# Fitting an antibody to a fish V-set domain

A glutamate on a short helix was the landmark of this site, with loops from both antibody chains gathered around it. It belonged to the target, an immunoglobulin V-set domain-containing protein from Percomorphaceae. Every structure and binding outcome here came from computation, and nothing was measured.

Target sequence: MQSKDVVQVTWHKVLPDREETLASYTSRYGKRVNPAFKDKVGFTDAGLQNSSIFIRNVTEEDEGCYLCLFNADPEGALTGKTCLQVYGKNQPTSHKLC

Starting antibody Fv: VH: QVQLVQSGAEVKKPGSSVKVSCKASGYYFEFFDINWVRQAPGQGLEWMGWILPFNGNTYYNPKFKGRVTITADKSTSTAYMELSSLRSEDTAVYYCARRYGVSGMDYWGQGTTVTVSS VL: DIVMTQSPDSLAVSLGERATINCRSSQSLVGSSGNNRLEWYQQKPGQPPKLLIYKASTRASGVPDRFSGSGSGTDFTLTISSLQAEDVAVYYCFHHFNNPRTFGGGTKVEIK

Structure prediction before any mutation:
């Protein structure tokens, strides 16, 4: 998914009827986390070209699919996708998103 | 505008197989589990399994001992359930239903009647 | 497998009166969030099931507020506070705590 010259990445959670922004990372403004998710979402320790986020303290409420929207020069908009399934007792305590 | 439309009724002989389709529209098909549930005449609901079309992950109710196969085709937004080695006890209405995480099975297909008789 | 036991099997209730349906699971349905992975479905004759309640107590979109869910752990209740004619149906509890997922046996609600 990594393109050359990534300018911006945004991460979203898919909901039944909409998408909700979790975080963004831009060259101009750096890392931003949606305040509604400040305790749930963190950034991996990497620069904009290799950035990803993770979900802390995974529960069944976090089950679903997530989108990573990349704005890259010259490719333009690119999309990564990942889905987290949570059931039973053996579930991760955290989960890295694309 | 979410809709699940299932294939038509089937009459089958014991020992044969049936494949029921479930065509989804009005939402992003690949991100929602598709569950299959059946109901024999006069009986309760019985969960058969699910698939997540995004990655093809499935889980089947062990009660069916490997006779059920659930698949999905993302290009046509269609899920399928195939039940093999049919018996008269498999006579039932078969439903598909979508699910997103903890939000429940909020939309259901109209049901497909499968009759198994000699 | 988690066994879901509903009671009663059938229930006759006068119009406008309260209907109470019970569901018991063979093990706790509490997830790591503290929420219960328990749902209620309504099925009218000749129709597919309809989601009424998820997470034990949250009403699904479009469900009238006379329907309420309560309970936690292993004991759950669906209450219809003032029975209407259109509420004649079979009601099922369902868990998705683990796999396989299972329904309760159903409770048929009729007008007395």
């Amino acid at each position: 998914m990594q393109s050359k010259d990534v300018v911006q990445v945004t991460w979203h959670k898919v909901l039944p009827d909409r998408e909700e922004t979790l975080a963004s990372y831009t060259s101009r403004y750096g890392k931003r986390v949606n305040p509604a998710f400040k305790d749930k979402v963190g950034f991996t320790d990497a620069g904009l070209q290799n950035s990803s986020i993770f979900i802390r303290n995974v529960t069944e409420e976090d089950e679903g699919c997530y989108l990573c929207l990349f704005n890259a020069d010259p490719e333009g908009a690119l999309t990564g996708k990942t889905c987290l399934q949570v059931y039973g007792k053996n579930q991760p305590t955290s989960h890295k998103l694309c | 505008q979410v809709q699940l439309v299932q294939s038509g009724a089937e009459v089958k002989k014991p020992g044969s197989s049936v494949k029921v389709s479930c065509k989804a529209s009005g939402y992003y098909f690949e991100f929602f589990d598709i569950n299959w549930v059946r109901q024999a005449p006069g009986q309760g609901l019985e969960w058969m399994g699910w698939i997540l079309p995004f990655n093809g992950n499935t889980y089947y109710n062990p009660k069916f001992k490997g006779r059920v196969t659930i698949t999905a085709d993302k290009s046509t937004s269609t899920a399928y359930m195939e039940l093999s080695s049919l018996r008269s006890e498999d006579t039932a209405v078969y439903y598909c239903a979508r699910r997103y995480g903890v939000s429940g099975m909020d939309y259901w297909g109209q049901g497909t009647t499968v009759t198994v008789s000699s | 497998d988690i066994v879901m036991t509903q009671s009663p099997d059938s229930l006759a209730v006068s119009l406008g009166e309260r209907a109470t349906i019970n569901c018991r699971s063979s093990q706790s349905l509490v997830g790591s969030s503290g929420n219960n992975r328990l749902e209620w479905y309504q099925q009218k004759p000749g129709q597919p099931p309809k989601l009424l309640i998820y997470k034990a107590s949250t009403r699904a979109s479009g469900v009238p507020d006379r329907f309420s869910g309560s309970g936690s752990g292993t004991d759950f209740t669906l209450t219809i506070s003032s029975l209407q004619a259109e509420d004649v149906a079979v009601y099922y509890c369902f868990h998705h705590f683990n796999n396989p997922r299972t329904f309760g046996g159903g409770t048929k609600v009729e007008i007395k």

Numbering runs sequentially along each chain. The glutamate, target E60, formed an acidic patch with E61 and E63, beside a largely nonpolar surface around V14, C65, L67 and C83. Each round modified the parent sequence, the best design up to that point, and only an improvement replaced it.

## Round 1

The heavy-chain substitutions were F to Y at position 54, which lay against target K81, T82 and C83, and Y to F at position 100, which hydrogen-bonded to the backbone of target V14 and C65. Grafting them onto the parent sequence loosened its predicted grip. Y54 gained a bond to the target's K81 backbone, but F100, lacking a hydroxyl, lost both of its own, probably a poor trade.

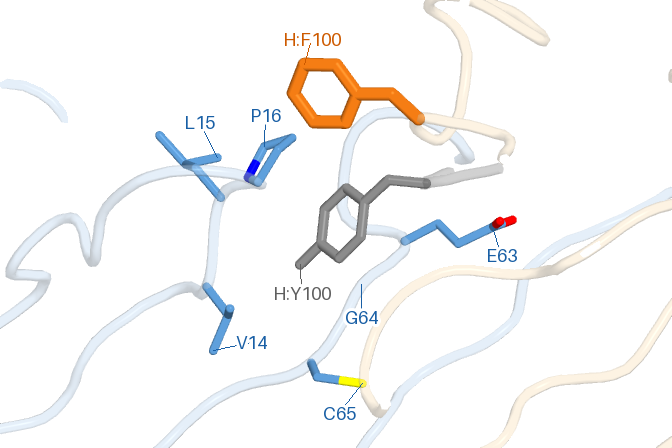
Heavy-chain Y (gray) to F (orange) at position 100, with target residues including V14, P16 and C65 in blue. These views use one predicted model apiece and draw its polar contacts as dashes; a bond that most other predictions lack is treated as absent in the text.

## Round 2

Heavy-chain F to W at position 32, against target P16, came with light-chain S to D at position 32, which hydrogen-bonded to target E60 and Q91. The complex was expected to form less readily. The tryptophan added target L15, but the aspartate lost both side-chain bonds, and heavy-chain F31 left target L67. A negative charge beside E60 was likely unwelcome.

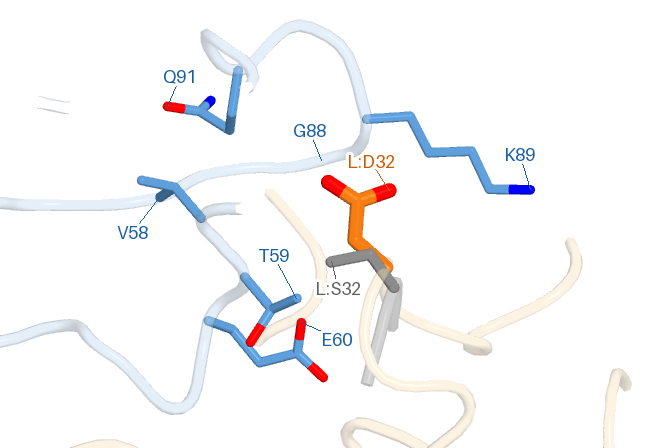
Light-chain S to D at position 32, near target T59, E60 and Q91.

## Round 3

Heavy-chain F to W at position 31, nestled among target V14, C65, L67, K81 and C83, joined light-chain G to K at position 31, which grazed target E60. Predicted binding was far less tight. No reliable pose emerged, though either larger side chain might have crowded its surroundings.

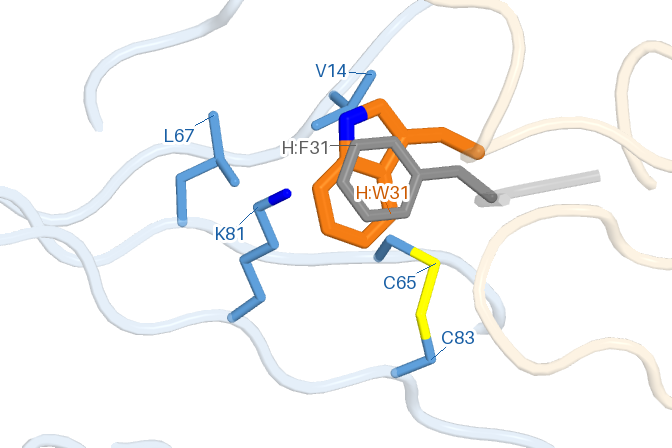
Heavy-chain F to W at position 31, among target V14, C65, L67, K81 and C83.

## Round 4

Heavy-chain G to N at position 101 accompanied light-chain G to K at position 31. These glycines had brushed target E63 and E60, respectively. The pair greatly loosened the modelled grip and left the pose uncertain. Glycine permits backbone shapes that other residues resist, which either loop may have needed.

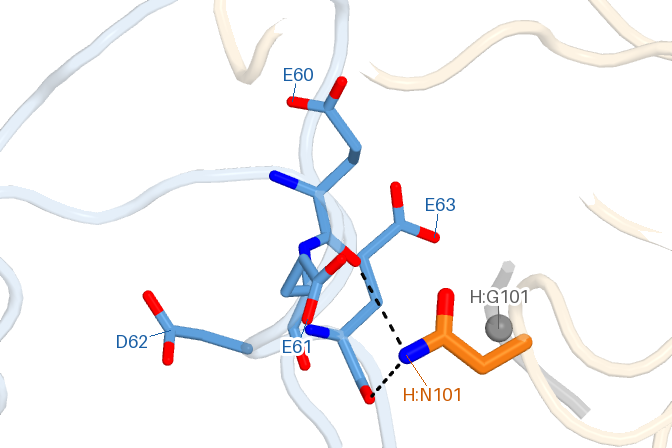
Heavy-chain G to N at position 101, beside target E60 through E63.

## Round 5

The light-chain substitutions were G to I at position 31, at the edge of target E60, and S to T at position 33, which hydrogen-bonded to it. The complex was predicted to form far less readily, with no dependable arrangement. Both replacements branch close to the backbone and may have distorted the loop.

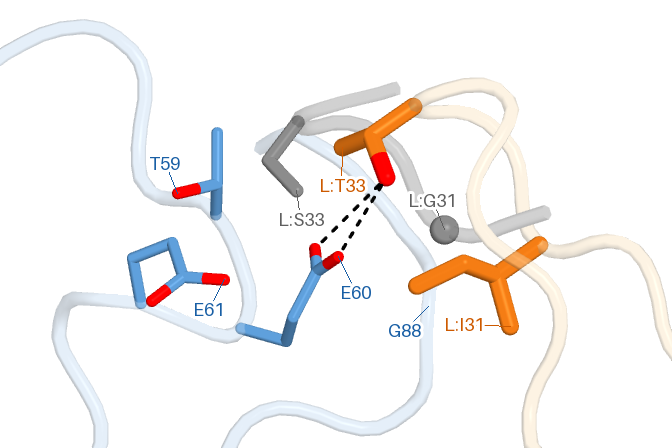
Light-chain G to I at position 31 and S to T at position 33, near target T59, E60 and E61.

## Round 6

Heavy-chain E to V at position 30, salt-bridged to target K81, came with heavy-chain L to I at position 52, resting on target C83 and Q85. The antibody was expected to bind far less tightly. It could not be placed with confidence, but losing the charge that paired with K81 was a plausible cost.

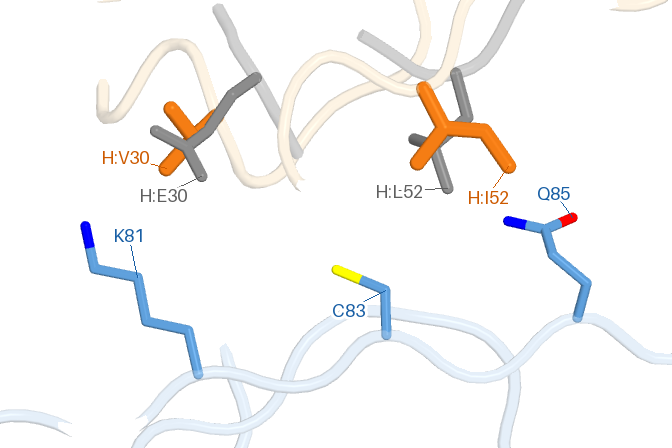
Heavy-chain E to V at position 30 and L to I at position 52, near target K81, C83 and Q85.

## Round 7

Heavy-chain L to I at position 52 returned, now with heavy-chain V to T at position 102, which leaned on target E60. Together they loosened the computed grip. T102 gained a hydrogen bond to target E61, but I52 only skimmed target C65, C83 and Q85, suggesting poorer packing. Because a pose survived here, the isoleucine alone probably did not explain round 6.

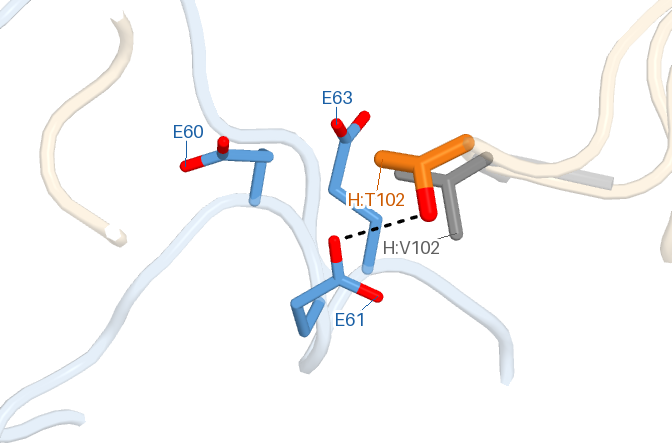
Heavy-chain V to T at position 102, near target E60, E61 and E63.

## Round 8

Heavy-chain V to A at position 102 and light-chain G to P at position 31 replaced two neighbours of target E60. The complex was predicted to form much less readily, and no convincing pose appeared. Alanine offered less packing surface, while proline may have forced an unsuitable bend.

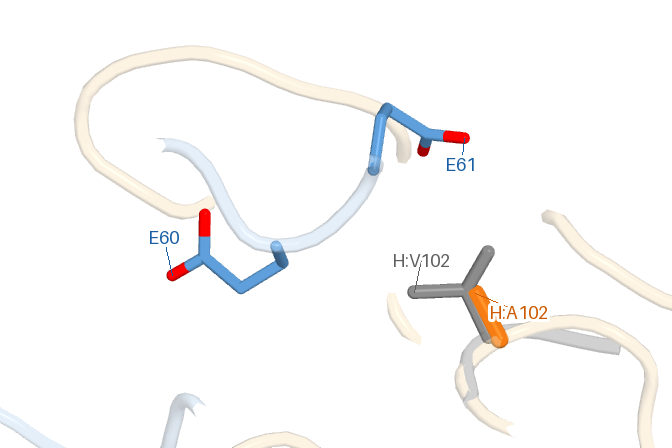
Heavy-chain V to A at position 102, beside target E60 and E61.

## Round 9

Heavy-chain D to A at position 106, which had no lasting target contact, joined light-chain N to G at position 99, which grazed target Y87. Modelled binding became less tight. Neither replacement held a contact, light-chain R37 lost its bonds to target E63 and V86, and heavy-chain W50 left target Q85. The effect may have spread through altered loop shapes.

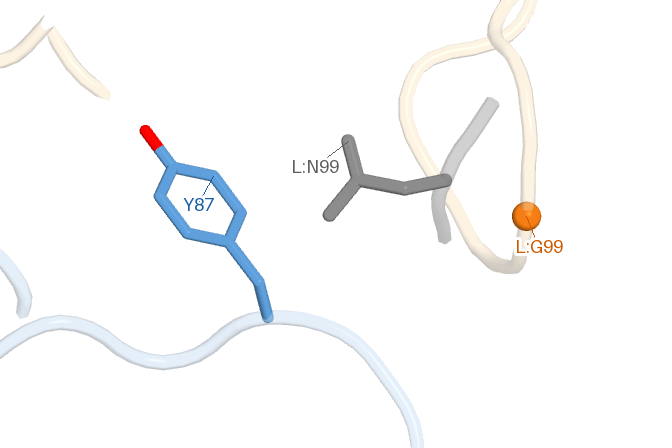
Light-chain N to G at position 99, beside target Y87.

## Round 10

Heavy-chain Y to F at position 100 came with light-chain S to N at position 33, replacing hydrogen-bond partners of the target backbone and target E60, respectively. Grafting them in sharply loosened the predicted grip. The pose was unresolved, perhaps because two separate anchors were disturbed at once.

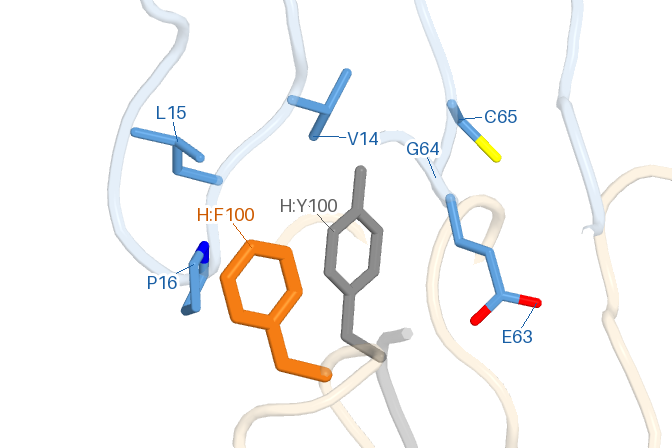
Heavy-chain Y to F at position 100, near target V14, P16 and C65.

## Round 11

The light-chain substitutions were S to E at position 33, bonded to target E60, and R to Y at position 37, bonded to target E63 and V86. The complex was expected to form less readily. Y37 found a hydrogen bond to E60, but the old bonds vanished and E33 touched only target T59. Adding negative charge while removing positive charge likely suited this acidic patch poorly.

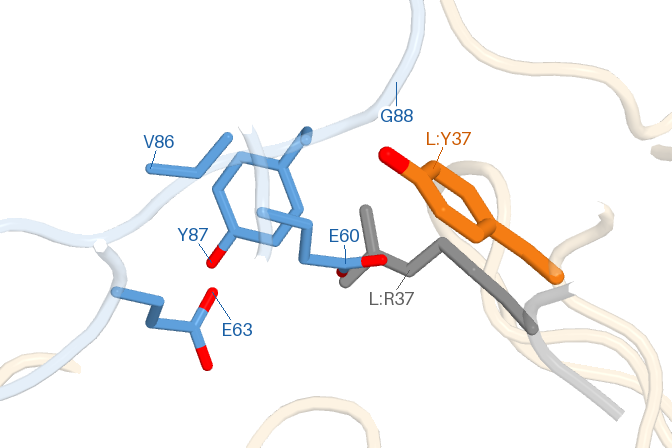
Light-chain R to Y at position 37, near target E60, E63 and V86.

## Round 12

Heavy-chain Y to Q at position 100, the partner of target V14 and C65, accompanied light-chain S to H at position 33, a partner of target E60. Computed binding was far less tight, without a trustworthy pose. Both replacements can hydrogen-bond, but presumably lacked the necessary reach or shape.

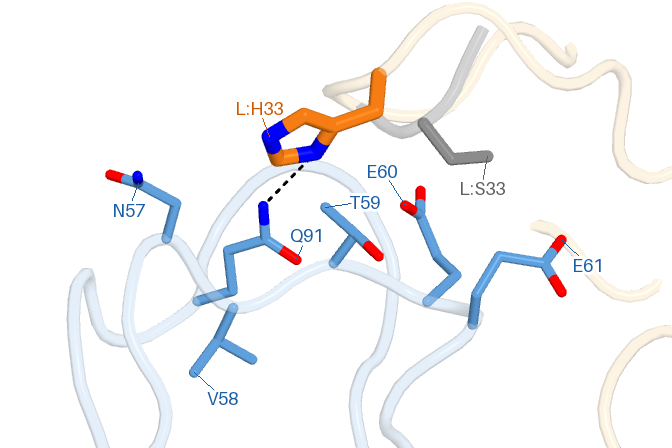
Light-chain S to H at position 33, near target T59, E60 and E61.

## Round 13

The heavy-chain substitutions were Y to T at position 28, which brushed target E19, and D to L at position 33, which sat close to target E63. They improved the predicted grip, and both entered the parent sequence. T28 made no persistent contact, while L33 lightly touched target E63 and Q85. Relief of repulsion between two acids was the likeliest reason, although neither substitution was tested alone.

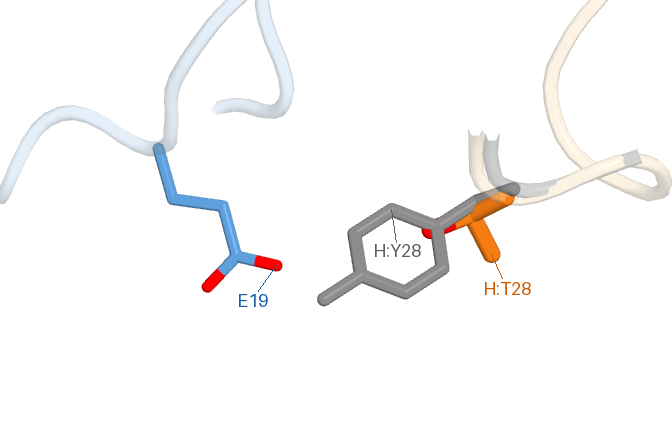
Heavy-chain Y to T at position 28, near target E19.

## Round 14

Heavy-chain F to M at position 31, on the target's nonpolar surface, joined heavy-chain F to W at position 32, against target P16. The complex was predicted to form far less readily. W32 kept its contact, whereas M31 held target V14, C65 and K81 but lost L67 and C83. A flexible chain may have covered this surface less well than a flat ring.

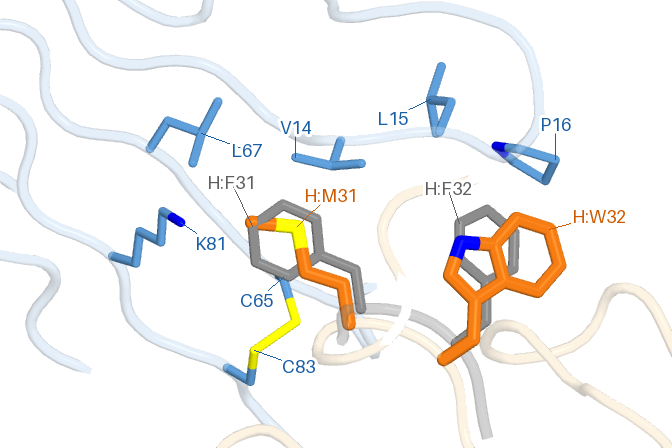
Heavy-chain F to M at position 31 and F to W at position 32, near target V14, P16, L67 and C83.

## Round 15

Heavy-chain Y to N at position 100, bonded to the target backbone, came with light-chain S to Y at position 32, bonded to target E60 and Q91. The antibody was expected to bind much less tightly, and its placement was uncertain. Asparagine was perhaps too short for one site, and tyrosine too bulky for the other.

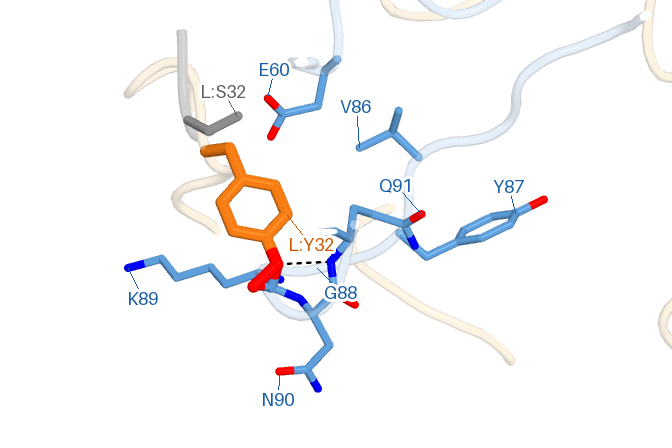
Light-chain S to Y at position 32, near target E60, G88 and Q91.

## Round 16

Heavy-chain F to S at position 31 and Y to R at position 100 replaced two rings flanking target V14. The pair greatly loosened the modelled grip. No credible pose remained, plausibly because so much aromatic packing surface had gone.

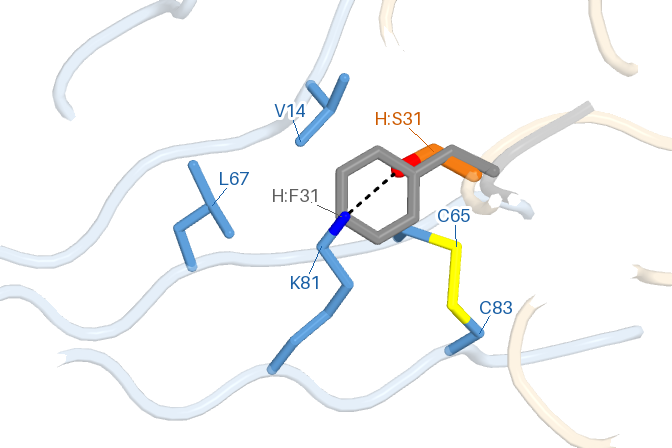
Heavy-chain F to S at position 31, among target V14, C65, L67, K81 and C83.

## Round 17

The light-chain substitutions were N to S at position 36, without a regular target contact, and K to R at position 55, salt-bridged to target E61. The complex was predicted to form more readily, and both were carried forward. S36 stayed out of the interface, R55 kept the bridge while also packing against E61, and light-chain N99 settled onto target Y87. Arginine's broad charged group may have fitted better, though S36 could have helped indirectly.

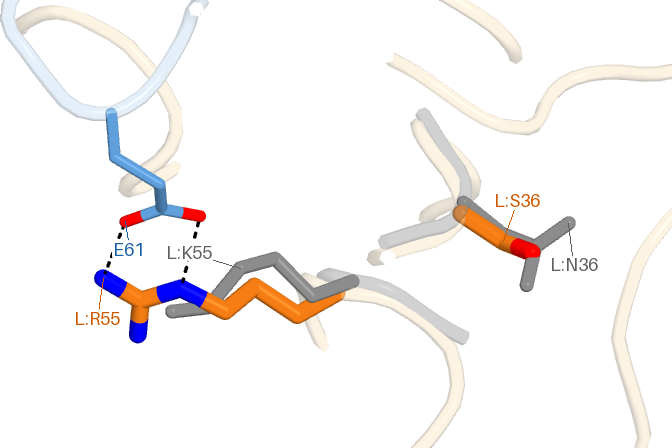
Light-chain K to R at position 55 and N to S at position 36, with target E61.

## Round 18

Heavy-chain F to R at position 31, on the target's nonpolar surface, accompanied heavy-chain Y to F at position 100, bonded to target V14 and C65. Predicted binding was far less tight, with no reliable pose. A positive charge near target K81 and the missing hydroxyl could both have contributed.

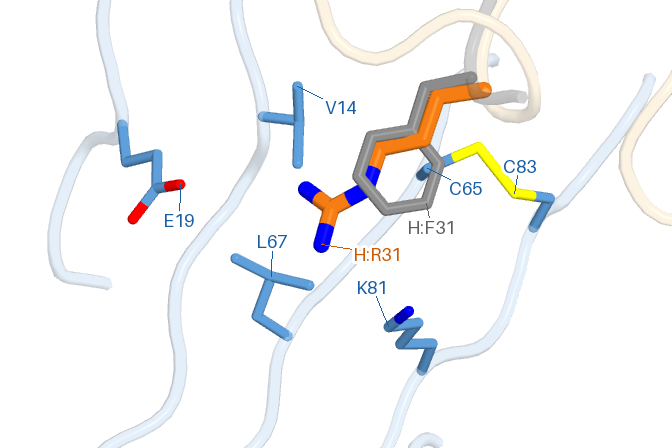
Heavy-chain F to R at position 31, laid onto the parent's pose near target V14, L67 and K81.

## What this target wanted

The best design came from round 17 and was predicted to bind far better than the start. It carried heavy-chain Y to T at position 28 and D to L at position 33, plus light-chain N to S at position 36 and K to R at position 55.

Final sequence: VH: QVQLVQSGAEVKKPGSSVKVSCKASGYTFEFFLINWVRQAPGQGLEWMGWILPFNGNTYYNPKFKGRVTITADKSTSTAYMELSSLRSEDTAVYYCARRYGVSGMDYWGQGTTVTVSS VL: DIVMTQSPDSLAVSLGERATINCRSSQSLVGSSGNSRLEWYQQKPGQPPKLLIYRASTRASGVPDRFSGSGSGTDFTLTISSLQAEDVAVYYCFHHFNNPRTFGGGTKVEIK

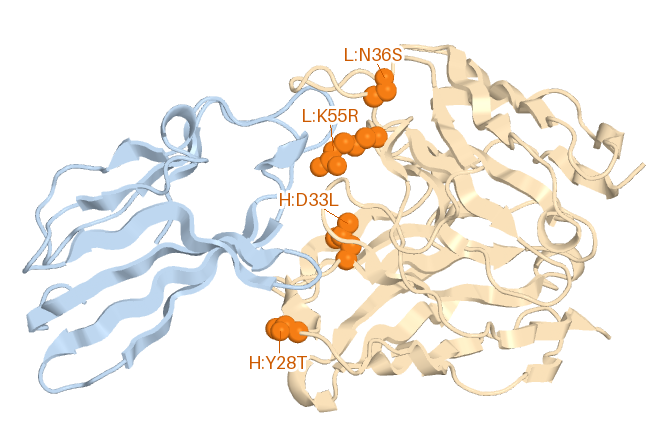
The final complex, with the target pale blue, the antibody pale orange and the changed side chains as orange spheres.

Because substitutions always came in pairs, preferences at single positions remained inferences. On the heavy-chain side, the predictions favored phenylalanine at 31 to cover the nonpolar surface and tyrosine at 100 to reach the target backbone with its hydroxyl. Heavy-chain E30 paired with target K81, while heavy-chain F32, W50, L52, F54 and V102 supplied the surrounding packing.

Against the acidic patch, they favored small hydrogen-bonding serines at light-chain 32 and 33, and arginines at light-chain 37 and 55 to meet target E63 and E61. They argued against placing acids beside that patch, replacing the glycines at light-chain 31 and heavy-chain 101, or altering the rings at heavy-chain 31 and 100, even to close chemical relatives.